# Shaping a minibinder against a HIRAN domain-containing protein

The starting design is a 63-residue helical minibinder modelled against a HIRAN domain-containing protein from Astrocoeniina, or possibly one domain of it.

Target sequence: MNGATNTYEMESEIRGYHVYGSSWKPKIGDFLLTDREVSNEDDKFAVAVYEELGINGKKIVGHLPMEFIRIASYFIENGGEISCKVTGKRKLSKGPRGGMAIPCKLFWTSSNKRHVKKLDALIAAEKIKILRRYGLRV

Starting binder: SKKKREQKRVQKAFRAVRYLFFMDKSNKKLYINALDQLIEKAKKAGDKKTLSKAIKLKKEIAS

Folding the sequences together gives this model.
Amino acid sequence: MNGATNTYEMESEIRGYHVYGSSWKPKIGDFLLTDREVSNEDDKFAVAVYEELGINGKKIVGHLPMEFIRIASYFIENGGEISCKVTGKRKLSKGPRGGMAIPCKLFWTSSNKRHVKKLDALIAAEKIKILRRYGLRV
Amino acid sequence: SKKKREQKRVQKAFRAVRYLFFMDKSNKKLYINALDQLIEKAKKAGDKKTLSKAIKLKKEIAS
């Protein structure tokens, strides 16, 4: 039987860290889970990053970049899982929106090989949309 | 003013290109093309600071 897990990796960042409090001290190598934040009234596609607290449950420590949340939300809704590994210290984001961010690597996993294979093209299309949004021809 | 608004737009576009290159270093041709466009936009807007930064990043990517 075919039980293989398929994985897509990309560099990213955790945003909104300072909004959710200072109790979480990110360390390089920390692994964090993500999930759809369906209760988010401001953004129905929001994907939160969680710190596991053991028997105390879990706590939101940030969000995935808005540029990818539609892709991320759909992927999770259809049985995928996204985790992130902290790869650097907290810093000012170099991105177009600014703010504090924590560098990370995202791991998109699913038993559905087709869903994982589509991610590269979907992510590439979003990057091109970003460039066009700022008036660049690609 | 329109000139200052265009400078702000050019600055935001430069930050977007820098961010995308940081996240995806494998597509140098795409980002070099974007930086060429930004150099011309920065010249037109009179944004000497962004012009200098765009030239420097293009040189870094091309090396």

Binder helix 1 lies across the target's K94–P96 loop, the strand carrying E11 and S12, and the helix running through K127, I130, L131 and Y134. In the binder's connecting loop, D24 forms a salt bridge with target K127. Binder helix 2 rests against the target's tail, L136 to V138.

All structures and outcomes here are computed predictions, untested by experiment. Each variant changes the binder and is compared with the template, the best design up to that point.

## 1. What does K41→R do in helix 2?

The predicted effect is neutral, so the template stays. The lysine rests on target L136, while the arginine only grazes Y134, G135 and L136. Either positive side chain seems acceptable here.

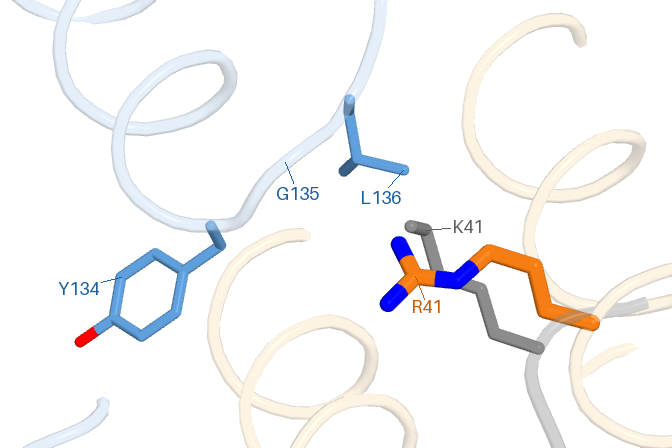
K41→R beside target Y134, G135 and L136, with the old side chain gray, the new one orange and target residues blue. These views use one predicted model apiece and draw its polar contacts as dashes; the discussion ignores those that don't recur across predictions.

## 2. How does A16→I fare in helix 1?

It is predicted to improve binding and becomes the template. Alanine touches target P96 and Y134; isoleucine keeps both and also reaches E67 and I130. Although binder L20 loses I130, the larger hydrocarbon probably fills this mostly nonpolar space better.

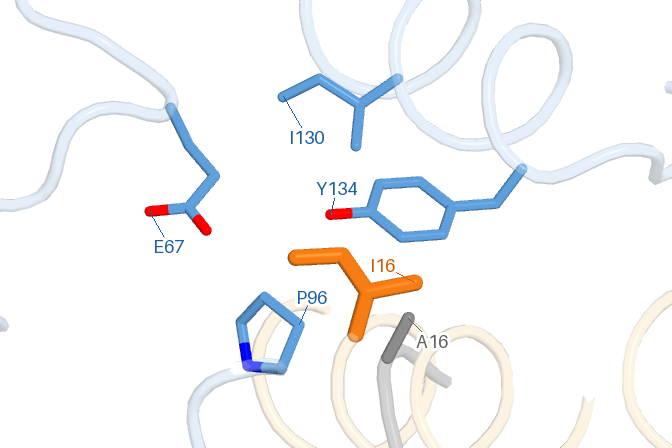
A16→I with target E67, P96, I130 and Y134.

## 3. What follows from N27→H in the loop?

The modelled interface improves, and the change is carried forward. Asparagine has no lasting contact with the target. Histidine hydrogen-bonds to target D120 and K127 and lies against I123 and A124. A ring that offers both polar atoms and a flat face plausibly suits this mixed surface, though the whole binder also shifts, altering contacts along helix 1.

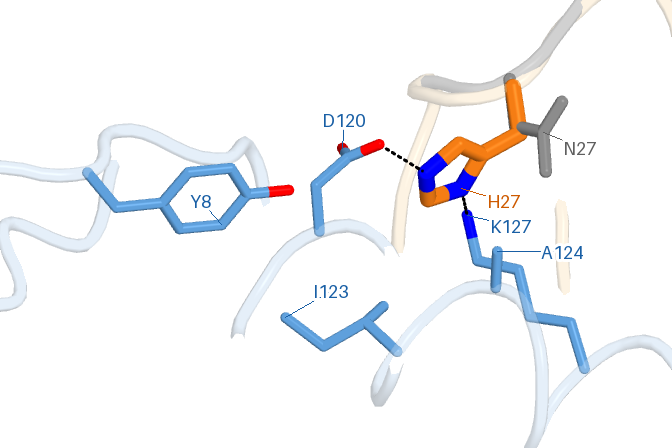
N27→H near target Y8, D120, I123, A124 and K127, with the old binder laid onto the new pose.

## 4. What happens with S26→R + Y31→H?

The pair scores above the template and replaces it. Arginine retains serine's backbone hydrogen bond to target K127, while also lying against Y8 and bonding to the backbone of E9. H31 touches and hydrogen-bonds to K127, as the tyrosine does. The arginine's reach is a plausible explanation, but this variant cannot separate the two changes.

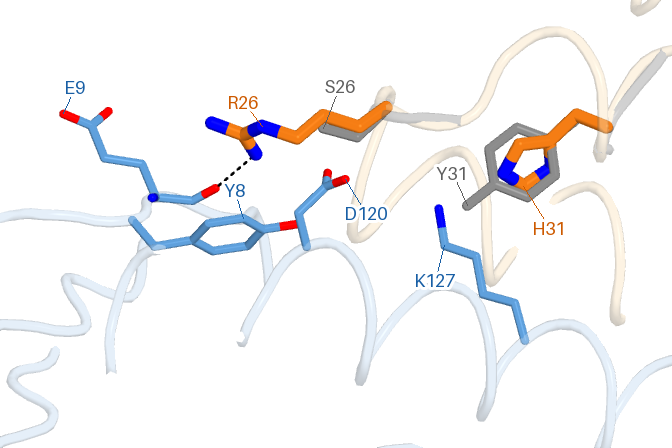
S26→R + Y31→H near target Y8, E9, D120 and K127, with the old binder laid onto the new pose.

## 5. What is the effect of L20→Q?

This variant is expected to be a much weaker binder and is set aside. Leucine sits among target F68, K127, I130 and L131. Glutamine gains a hydrogen bond to the K127 backbone but loses F68 and I130. A polar amide is probably a poor substitute in such hydrophobic surroundings.

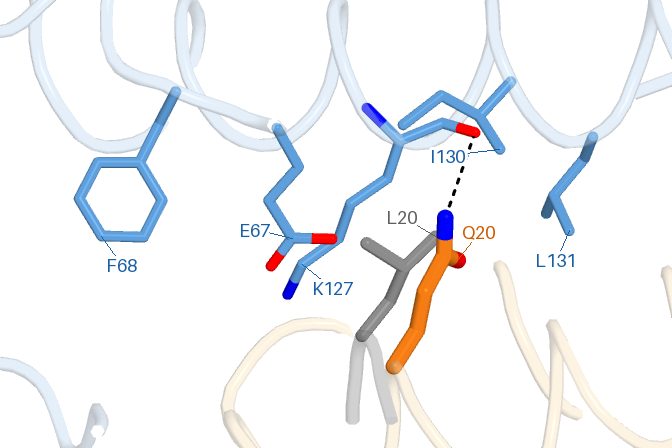
L20→Q with target E67, F68, K127, I130 and L131.

## 6. How does the interface respond to M23→Y?

It deteriorates in the model, so methionine stays. Both residues touch target E11, E67 and F68 and form a backbone hydrogen bond with E11. Tyrosine adds M10, S12 and P65, while binder Y19 loses target K94. The contacts give no clear cause; a rigid ring may fit less comfortably than a flexible chain.

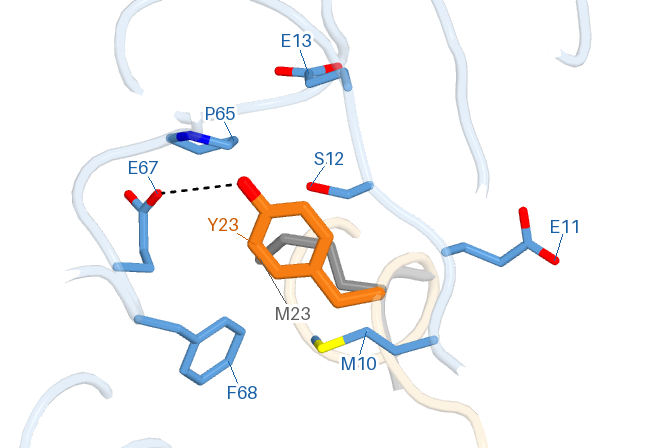
M23→Y with target M10 to E13, P65, E67 and F68.

## 7. What comes of R15→L + Y19→R?

The predicted effect is negative, and neither change is kept. Binder R15 only brushes target K94, whereas leucine rests on P96. Y19 hydrogen-bonds to target E13 and covers E67 and the K94–P96 loop. Arginine trades that arrangement for a salt bridge with E67, and lands near the target's own R15. Lost ring packing and charge repulsion could both contribute, though the leucine's share is unknown.

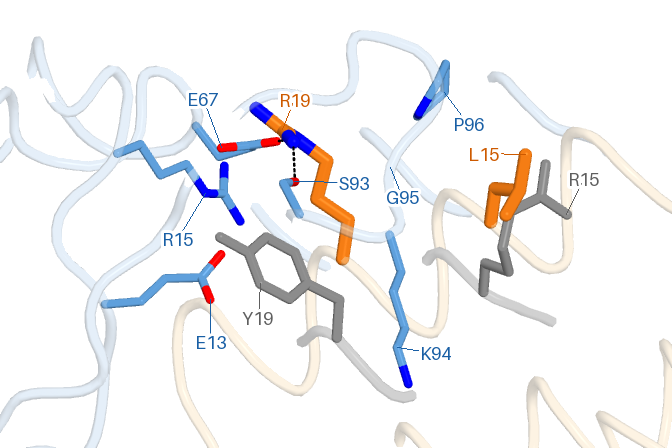
R15→L + Y19→R with target E13, R15, E67 and S93 to P96.

## 8. How does L20→V compare?

It scores far below the template and is dropped. Valine still touches target K127, I130 and L131 but, like glutamine, misses F68. Binder I16 also loses target I130. Hydrophobicity alone appears insufficient: leucine's length and shape seem to matter too.

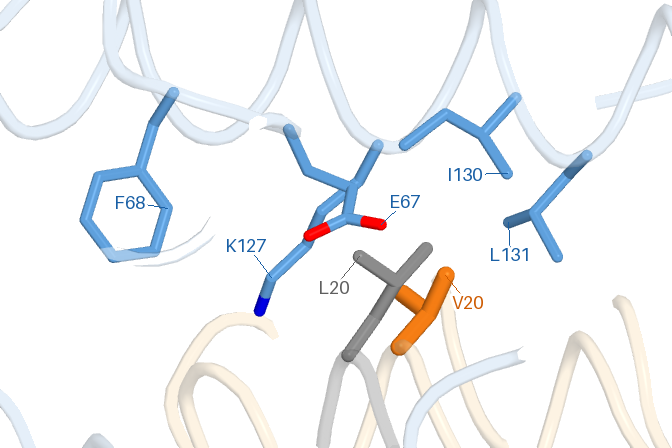
L20→V with target E67, F68, K127, I130 and L131.

## 9. What does N33→V do in helix 2?

Predicted binding is about the same, and the template stands. The starting design's hydrogen bond from N33 to the target R137 backbone is no longer a steady feature. Asparagine and valine both just skim R137 and V138, which may explain the indifference.

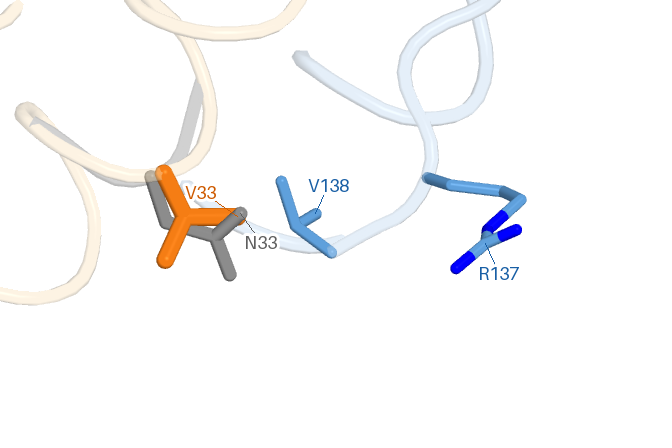
N33→V beside target R137 and V138.

## 10. What happens with Y19→H?

It is predicted to impair binding severely, so tyrosine remains. Histidine hydrogen-bonds to target R15 and E67 and still touches G95 and P96, but gives up E13 and K94. The smaller ring apparently cannot span the same surface, and its new bonds do not seem to compensate.

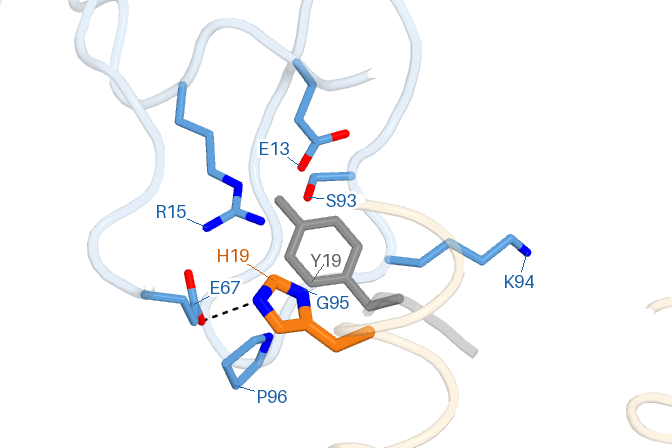
Y19→H with target E13, R15, E67 and S93 to P96.

## 11. How does R26→V fare in the loop?

The modelled interface deteriorates sharply, and the change is discarded. Arginine's packing against target Y8 and the hydrogen bonds to E9 and K127 give way to glancing contacts. Binder Y19, L20 and F22 lose contacts as well, suggesting that the long side chain helps hold helix 1 in place.

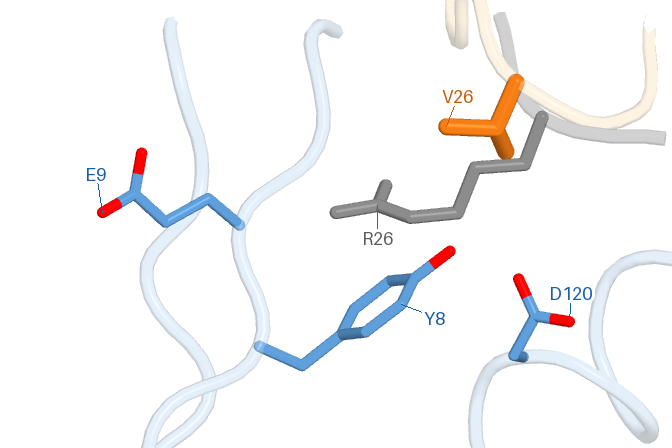
R26→V with target Y8, E9 and D120.

## 12. What is the effect of F22→I?

The variant scores level with the template, which is retained. Phenylalanine leans on target E11, while isoleucine scarcely reaches E11 or K94. Small gains elsewhere, such as binder I16 touching target E67, may offset the loss, or the ring may simply contribute little.

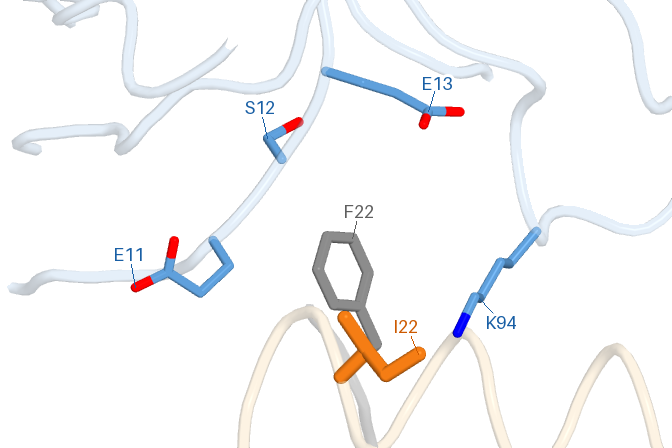
F22→I with target E11, S12, E13 and K94.

## 13. What follows from Y19→A?

The predicted effect is strongly negative, leaving the template unchanged. Alanine keeps only target K94, losing the hydrogen bond to E13 and the packing on E67, G95 and P96. Together with the histidine result, this suggests that the site favors tyrosine's full reach, with a broad ring and a polar tip.

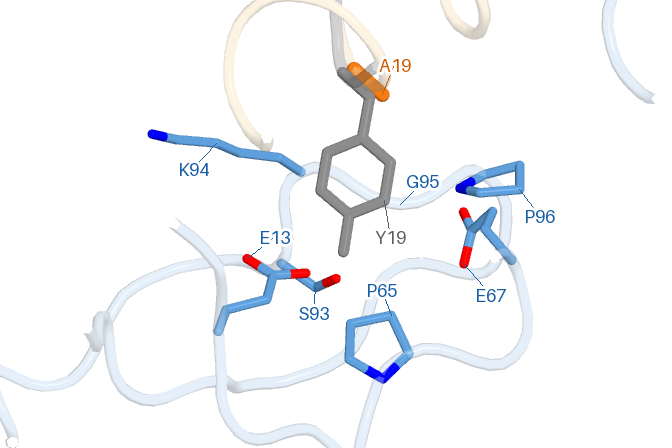
Y19→A with target E13, P65, E67 and S93 to P96.

## 14. What comes of H31→E + A34→M?

The pair is expected to bind far more weakly and is not adopted. Histidine hydrogen-bonds to target K127, but glutamate finds no stable partner, despite its complementary charge. Methionine presses against target L131, L136 and V138, which alanine hardly touches. The lost bond, crowding by methionine, or both could be responsible.

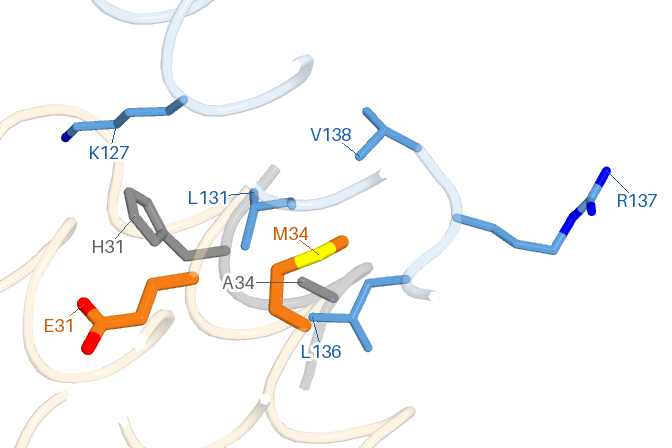
H31→E + A34→M with target K127, L131 and L136 to V138.

## 15. How does I16→N compare?

It falls far below the template in the predictions, so isoleucine stays. Asparagine keeps target Y134 but loses P96 and I130, and binder L20 slips off target F68. As with the earlier step up from alanine, a sizeable nonpolar side chain appears to suit this space best.

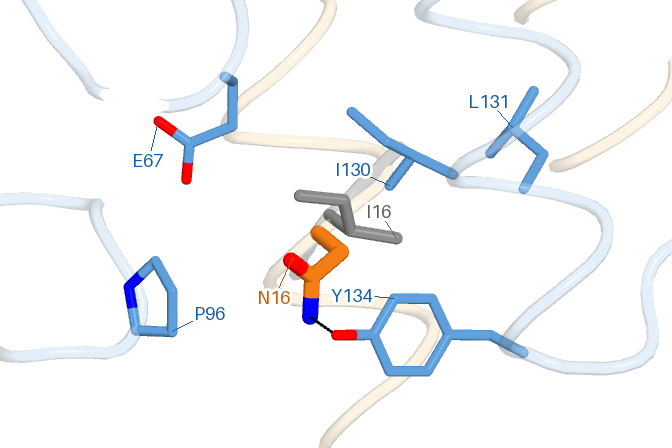
I16→N with target E67, P96, I130, L131 and Y134.

## 16. What does R26→S do with H31 in place?

The variant is expected to be a much weaker binder, and arginine is retained. Serine preserves the backbone hydrogen bond to target K127 but loses Y8 and E9. Undoing half of variant 4 shows that arginine matters in this modelled template, probably through its reach to the target strand. The separate value of Y31→H remains unknown.

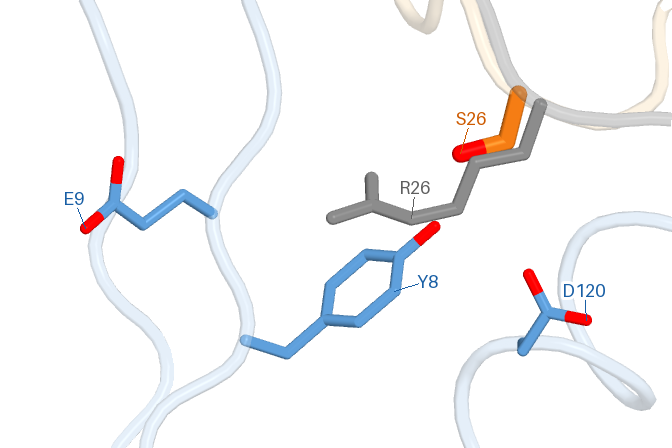
R26→S with target Y8, E9 and D120.

## 17. How does the interface respond to L30→W?

The predicted effect is negative, and leucine stays. It nestles among target K127, I128, L131 and V138. Tryptophan gains A124 but loses L131, and the hydrogen bonds from binder Y19 to target E13 and binder M23 to target E11 disappear. The bulky ring may nudge the binder out of position.

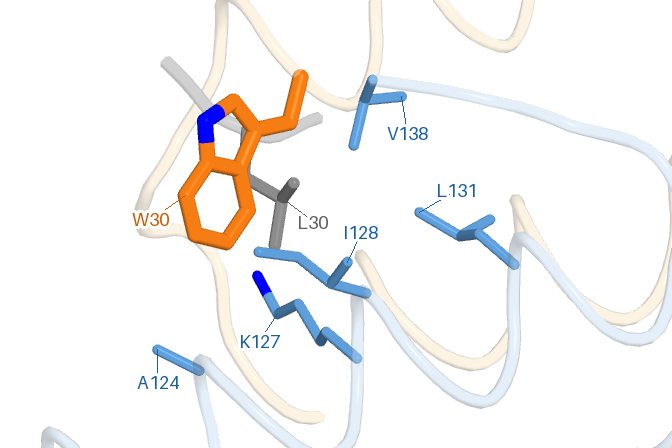
L30→W with target A124, K127, I128, L131 and V138.

## The resulting design

The best design is variant 4, carrying A16→I + S26→R + N27→H + Y31→H. It scores far above the starting design, and its interface is modelled with confidence.

Final binder: SKKKREQKRVQKAFRIVRYLFFMDKRHKKLHINALDQLIEKAKKAGDKKTLSKAIKLKKEIAS

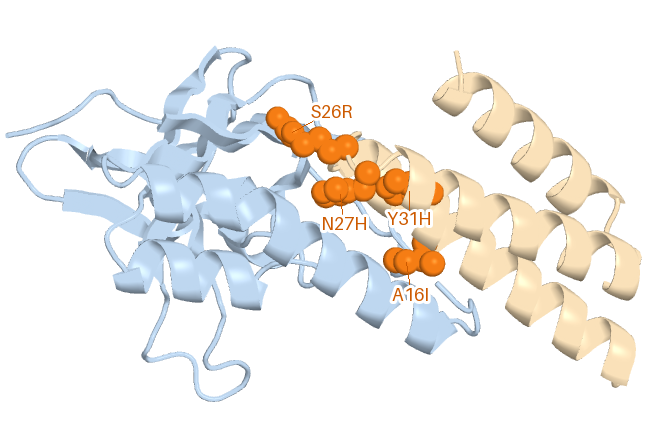
The whole final complex, with the target pale blue, the binder pale orange and side chains that differ from the start as orange spheres.

## What this target wants from a binder

The predictions favor well-fitted hydrophobic side chains along the target helix: isoleucine at binder position 16 against P96, I130 and Y134, leucine at 20 reaching F68, and leucine at 30 beside I128 and L131. At 19 they favor tyrosine, linking target E13 to the K94–P96 loop, and at 23 methionine over tyrosine.

In the binder's loop, they favor arginine at 26 reaching target Y8 and E9, and histidine at 27 bonding to D120 and K127. Binder D24 and H31 also engage target K127, though their individual importance is untested. Binder positions 22, 33 and 41 tolerate the changes tried.

The models argue against small or polar replacements at 16 and 20, shorter side chains at 19 and 26, and large rings at 23 and 30. The pairs R15→L + Y19→R and H31→E + A34→M are also disfavored. An added contact or hydrogen bond appears to be of little help when it costs the packing around it.